The target is the Thoeris anti-defense 2-like domain-containing protein.

Target sequence: MRFGEALDDVFKYGHTMRRECWNNTLHVGYRLPDGRSEITTGYFYVKCDDVTAPYIPDALDMTAHDWVVDE

Starting minibinder sequence: MSSRILELLSQLASILKELGAEDPERGMANIKTKKDAREVLNYHYIKWAKYSNDPALKTDYAQRKLSEFKAIYDEARSLLN

Co-folded model of the target and the binder:
């Protein structure tokens, strides 16, 4: 699926998304604020193994058509 | 914070730039603490993971650069532990 379709599913349903070419450990999700951090809004994150970072899509991500959503 | 860590982070940013990353120096100007350096290094790991399996970067040149990147990343991570 396209990037926008996958992103909407992750935002609405709390699923995760990954490119089909990525390994199974690399994925993007959406996290609601938990009141324990300085982050007061929901945000998208990217995670691989024990590493998590804020998700900032690049042009390769936004133009890819091989996005897969995982429940 | 050691100048070696900053040198390694700079080398990682340089490789991202050679590979055509859109924001290869993200976070580099604001590194003041080890936490800042770990956050930049986390960004570097995610880029490595994304690029290593991307069909657009399967050339011999790109894959050799990603192997160099991972080696530099591993040293930087070790120094930050």

None of these binders has been made or assayed, so all structures and binding effects are predictions.

## Trial 1: Ile46Phe + Tyr73Asp

In silico, the affinity of the Ile46Phe + Tyr73Asp variant falls far below that of the template, meaning the best design so far, here the starting binder. In the binder, Ile46 of helix 2 rests against target Leu26, Val46, Lys47 and Val51, while Tyr73 of helix 3 grazes Val51. The variant cannot be placed reliably on the target. A bulkier ring or a charge near nonpolar surface could be responsible, and neither swap is kept.

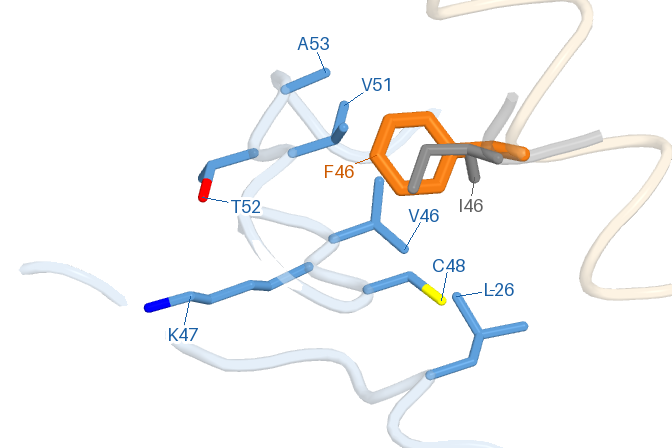
Ile46Phe, with the old side chain in gray, the new one in orange and target residues, including Leu26, Val46, Lys47 and Val51, in blue. The close-ups each come from a single predicted structure, whose polar contacts are dashed; the discussion ignores those that don't recur across predictions.

## Trial 2: Arg26Val

Swap in Arg26Val and the design is predicted to bind much like the template. The binder's loop arginine lies against target Ile56, which the shorter valine only brushes. That packing appears to contribute little, and the template keeps Arg26.

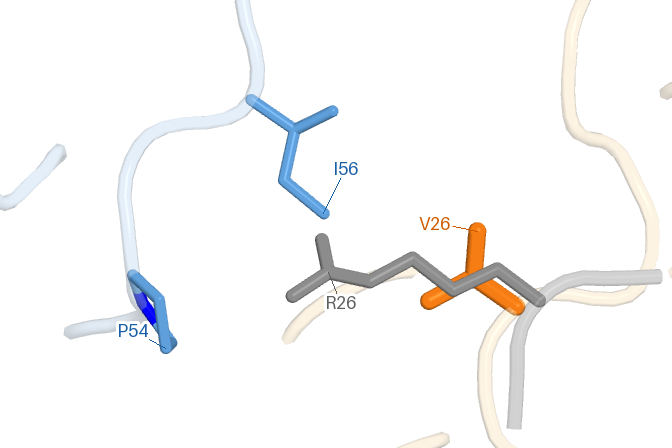
Arg26Val beside target Pro54 and Ile56.

## Trial 3: Leu57Lys

For Leu57Lys, the computed consequence is that binding improves. The leucine, in a binder loop, has no lasting contact with the target, and the lysine just reaches target Leu60. So light a touch hardly explains the gain, though a charged side chain may suit an exposed loop better. Lys57 enters the template.

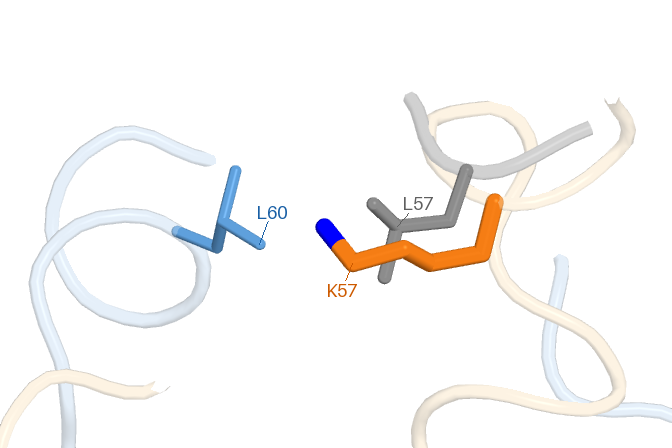
Leu57Lys beside target Leu60.

## Trial 4: Ala49His + Asp54Tyr

With Ala49His + Asp54Tyr, the modelled association with the target deteriorates sharply. On helix 2, histidine meets target Cys48 as alanine does. In the following loop, tyrosine trades the aspartate's salt bridge to target Arg19 for packing against Cys21 and Leu60. Target Asp58 gains a hydrogen bond from binder Tyr51, but also lies close to the like charge of binder Glu22. Poorer electrostatics or crowding at position 49 may be the cause, and both swaps are dropped.

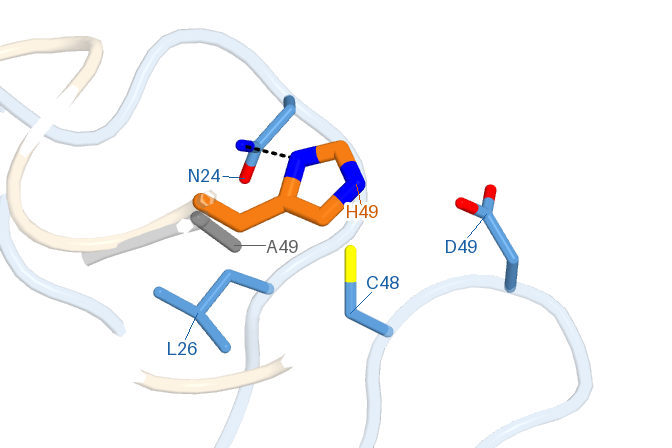
Ala49His among target Asn24, Leu26, Cys48 and Asp49.

## Trial 5: Glu22Lys + Asp54Asn

The computed affinity of Glu22Lys + Asp54Asn declines steeply relative to the template. Binder Glu22 sits against target Asp58 and hydrogen-bonds to the Ala59 backbone, and binder Asp54 pairs with target Arg19. Neither new loop residue holds a contact. Binder Lys47 also loses its salt bridge to Asp58, and binder Pro55 leaves target Cys21. New links from binder Asn53 to the target Asn23 backbone and from binder Arg77 to target Asp50 apparently fail to compensate, so the template stands.

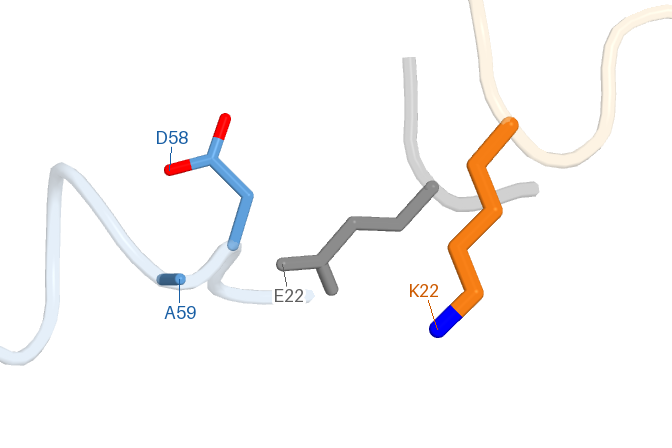
Glu22Lys near target Asp58 and Ala59.

## Trial 6: Asn53Gln

Introduce Asn53Gln and predicted binding ends up about level with the template's. On helix 2, the asparagine leans on target Asn23, whereas the longer glutamine reaches Trp22 and hydrogen-bonds to the Asn23 backbone. Binder Tyr43 also meets target Ile56. The added contacts bring no clear benefit, and the swap is not adopted.

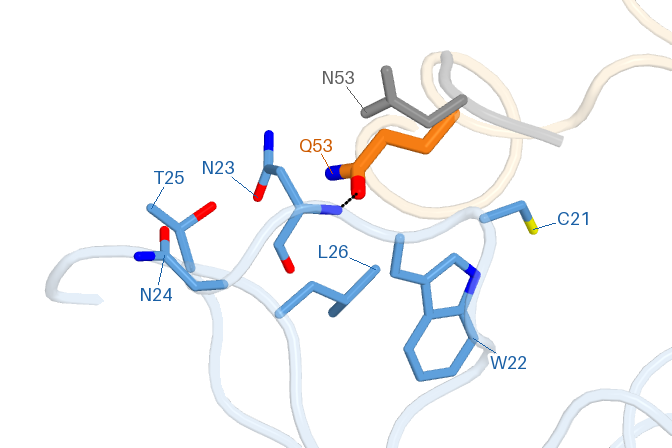
Asn53Gln alongside the target segment from Cys21 to Leu26.

## Trial 7: Glu22Leu + Asn42Lys

The predicted consequence of Glu22Leu + Asn42Lys is much weaker binding. Leucine still touches target Asp58, but its side chain cannot hydrogen-bond to the Ala59 backbone. Lysine preserves the helix 2 contact with target Val51, while binder Ile46 parts from target Lys47. The lost hydrogen bond and the new charge beside a valine are both plausible costs, and neither swap is retained.

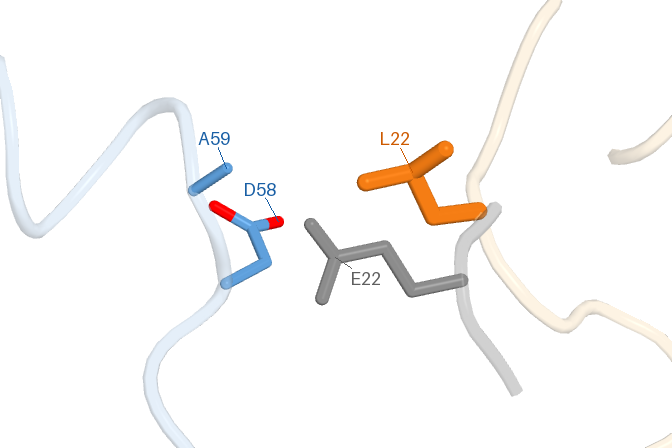
Glu22Leu near target Asp58 and Ala59.

## Trial 8: Tyr61Glu

With Tyr61Glu, the association seems to hold in the model. Neither side chain at this helix 3 position engages the target steadily, which probably explains why an acid can replace an aromatic ring with so little effect. The template keeps Tyr61.

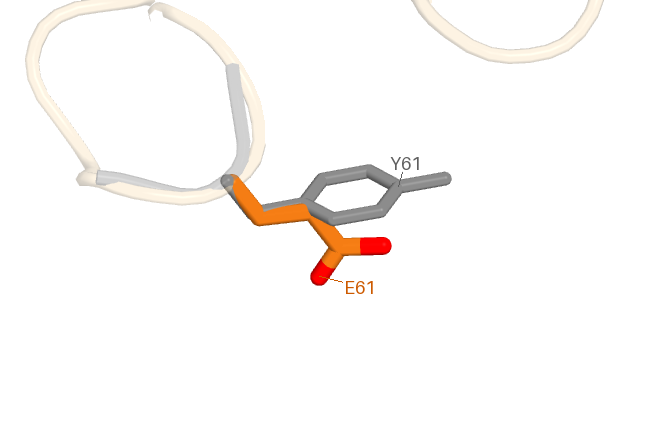
Tyr61Glu, with no target residue near enough to be drawn.

## Trial 9: Tyr51Leu + Asn53Gln

In silico, the affinity of Tyr51Leu + Asn53Gln improves over the template. On helix 2, leucine gives up the tyrosine's faint contact with target Asp58. Glutamine lies against target Trp22 and Leu26 and bonds to the Asn23 backbone. Binder Tyr43 picks up target Ile56, although binder Ile46 loses target Lys47. Because Asn53Gln alone is neutral, the gain seems to need Leu51, either in its own right or together with the glutamine. Both swaps are carried forward.

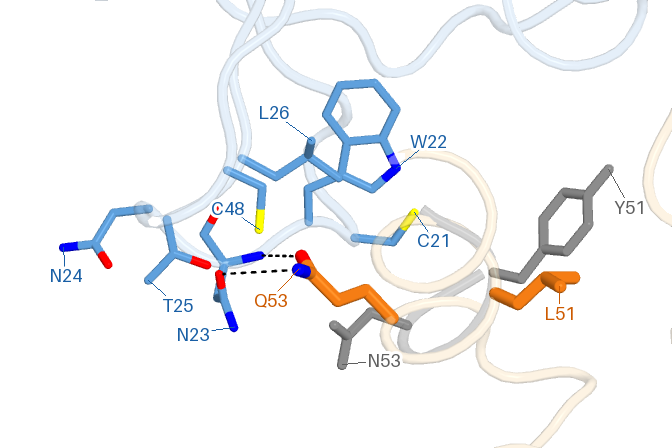
Tyr51Leu + Asn53Gln with target residues including Trp22, Asn23, Leu26 and Cys48.

## Trial 10: Ser67Ala

Swap in Ser67Ala and the design is expected to bind about as well as the template. This helix 3 position makes no persistent target contact before or after, so the hydroxyl appears dispensable. Ser67 stays.

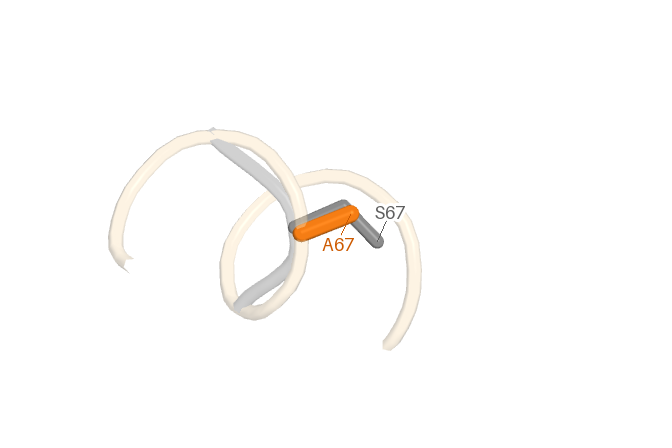
Ser67Ala, with no target residue within drawing range.

## Trial 11: Arg26Met + Pro55Leu

For Arg26Met + Pro55Leu, the prediction is that binding worsens. Methionine maintains the arginine's contact with target Ile56, but leucine loses the proline's contact with target Cys21. Binder Tyr43 gains target Ala53, while the salt bridge from binder Lys47 to target Asp58 disappears. Since position 26 tolerates valine, removal of the loop-stiffening proline is the likelier cause, although it is not tested alone. Both swaps are discarded.

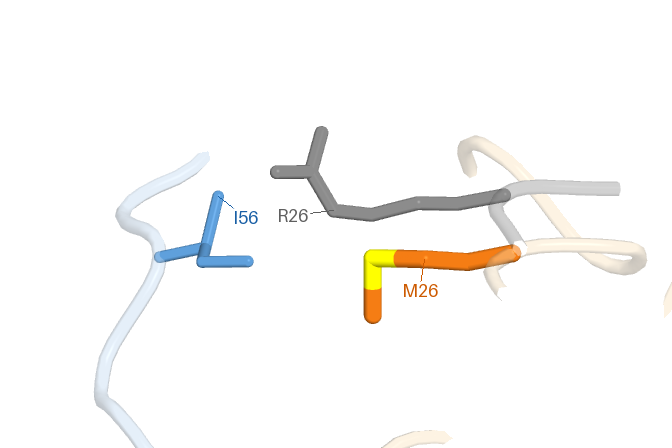
Arg26Met beside target Ile56.

## Trial 12: Tyr45His

With Tyr45His, the modelled association weakens. From helix 2, the tyrosine covers target Cys48 and Val51 and hydrogen-bonds to Asp49. Histidine keeps the packing but not the bond, suggesting that its shorter ring cannot match the reach of the tyrosine hydroxyl. Tyr45 remains.

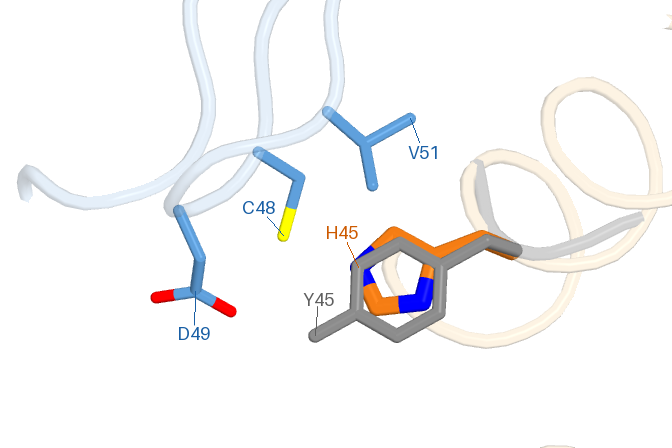
Tyr45His against target Cys48, Asp49 and Val51.

## Trial 13: Ile46Phe + Tyr73Phe

The computed affinity of Ile46Phe + Tyr73Phe drops far below the template's. In the current template, binder Ile46 rests on target Val46. Phenylalanine there also touches target Leu26, Lys47, Cys48, Val51, Thr52 and Ala53, while binder Phe73 loses the tyrosine's glancing contact with Val51. Broader contact need not mean a better fit, and the ring may crowd the target's strands. Trial 1 agrees, although both trials also alter Tyr73. The template is unchanged.

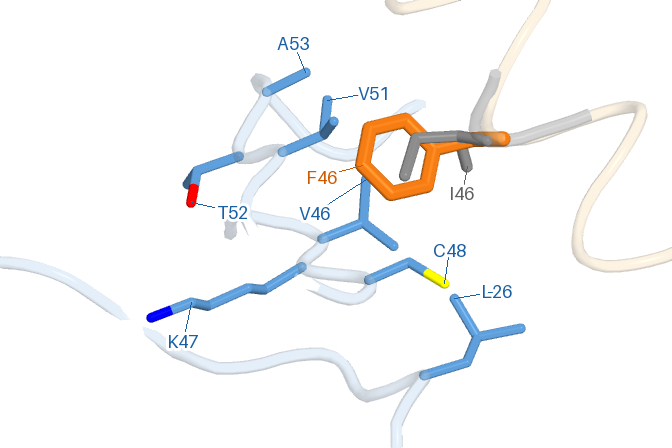
Ile46Phe among target Leu26, Val46, Lys47, Cys48, Val51, Thr52 and Ala53.

## Trial 14: Ala49Tyr + Gln53Glu

Introduce Ala49Tyr + Gln53Glu and the design ends up a far weaker binder in the prediction. In the template, Ala49 sits against target Cys48, and Gln53 engages target Trp22, Leu26 and the Asn23 backbone. No dependable bound arrangement emerges for the variant, so its contacts are unknown. Tyrosine may be too large for the alanine's space, though the new charge could also matter. The pair is set aside.

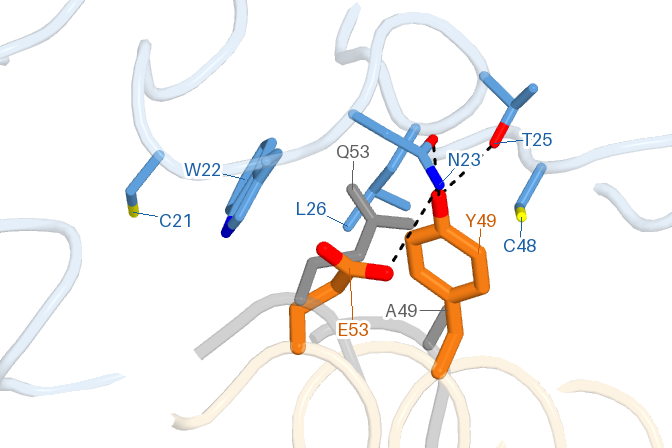
Ala49Tyr + Gln53Glu with target residues including Trp22, Asn23, Leu26 and Cys48.

## Trial 15: Gln53Asn + Lys57Phe

The modelled consequence of Gln53Asn + Lys57Phe is a large loss of binding. Asparagine retains target Trp22 and the Asn23 backbone bond but no longer reaches Leu26. Binder Tyr43 shifts from target Ile56 to Ala53, and binder Lys47 loses target Asp58. Neither residue at position 57 has a stable target contact here, so any cost of a hydrophobic ring in that loop is presumably indirect. Neither swap is kept.

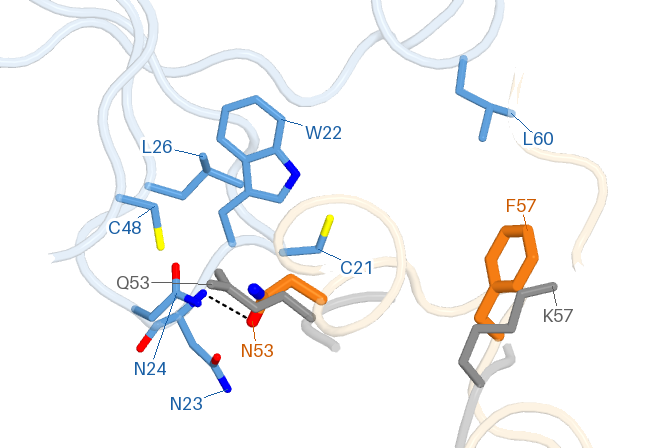
Gln53Asn + Lys57Phe with target residues including Trp22, Asn23, Leu26 and Leu60.

## Trial 16: His44Gln + Gln53Glu

With His44Gln + Gln53Glu, the predicted association improves. Position 44 on helix 2 has no sustained target contact in either form. Glutamate gives up target Leu26 but keeps Trp22 and the Asn23 backbone bond, adding packing against Asn23 and Asn24 and a hydrogen bond to the Asn23 side chain. Binder Ile46 regains target Leu26 and Lys47, and the backbone of binder Ala49 bonds to target Asn24.

A closer polar fit to this target loop may explain the gain, though Gln44 could contribute. The result also points to Tyr49 as the likelier burden in trial 14. Both swaps join the template.

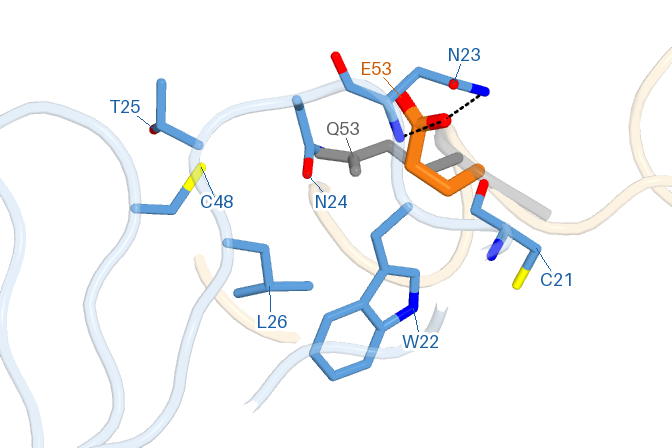
Gln53Glu with target residues including Trp22, Asn23, Asn24 and Leu26.

## Trial 17: Tyr45Leu

In silico, the affinity of Tyr45Leu declines greatly relative to the template. Leucine retains target Val51 but loses Cys48 and the hydrogen bond to Asp49. Binder Ile46 also separates from target Lys47, and binder Ala49 from target Asn24 and Cys48. Taken with the milder loss for histidine, this suggests that both the ring and its hydroxyl matter. Tyr45 is retained.

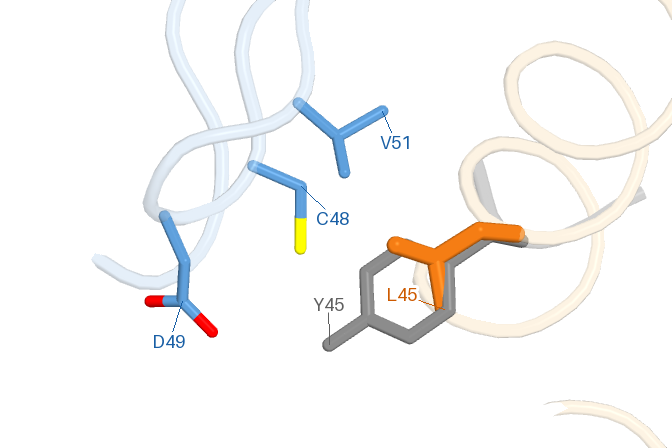
Tyr45Leu beside target Cys48, Asp49 and Val51.

## Trial 18: Lys50Asp + Glu53Val

Swap in Lys50Asp + Glu53Val and the design is predicted to bind far more weakly. Lys50, on binder helix 2, lies across target Trp22 and Leu26 and forms salt bridges with Asp58 and Asp61, while binder Glu53 bonds to target Asn23. The variant has no trustworthy docked structure. Aspartate would presumably repel the target's acids, and valine cannot supply the glutamate's hydrogen bonds. Neither swap is adopted.

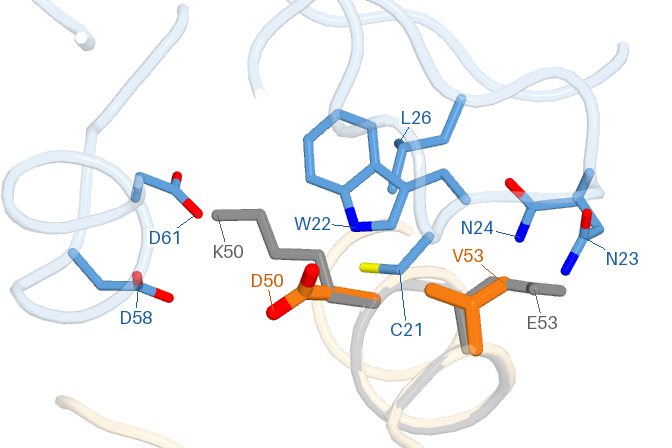
Lys50Asp + Glu53Val laid onto the earlier design's pose, with target residues including Trp22, Asn23, Leu26, Asp58 and Asp61.

## The final design

The best design overall comes from trial 16 and carries His44Gln + Tyr51Leu + Asn53Glu + Leu57Lys relative to the start. Its predicted binding is far better than the starting binder's, and its interface is modelled with confidence.

Final sequence: MSSRILELLSQLASILKELGAEDPERGMANIKTKKDAREVLNYQYIKWAKLSEDPAKKTDYAQRKLSEFKAIYDEARSLLN

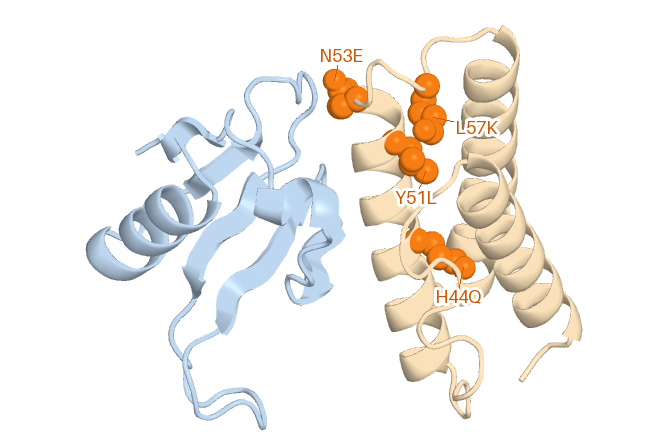
The whole final complex, with the target in pale blue, the binder in pale orange and side chains that differ from the start as orange spheres.

The predictions favor a binder whose helix 2 carries most of the interface. Facing the target's strands, they prefer tyrosine at position 45, which covers target Cys48 and Val51 and bonds to Asp49, along with isoleucine at 46 and a small alanine at 49. Lysines at binder positions 47 and 50 complement target Asp58, and the latter also reaches Asp61. Position 53 appears best served by a long polar side chain that bonds to target Asn23, with glutamate favored alongside binder Gln44. At the margins, the favored binder has Leu51 and Lys57 and retains Glu22, Asn42, Asp54 and Pro55, while positions 26, 61 and 67 tolerate the single swaps tried.

The clearest change to avoid is replacing binder Tyr45. On the less certain evidence of paired swaps, the predictions also disfavor aromatic rings at 46, 49 or 57, an acid at 50, a nonpolar residue at 53, and loss of the loop acids at 22 and 54 or the proline at 55.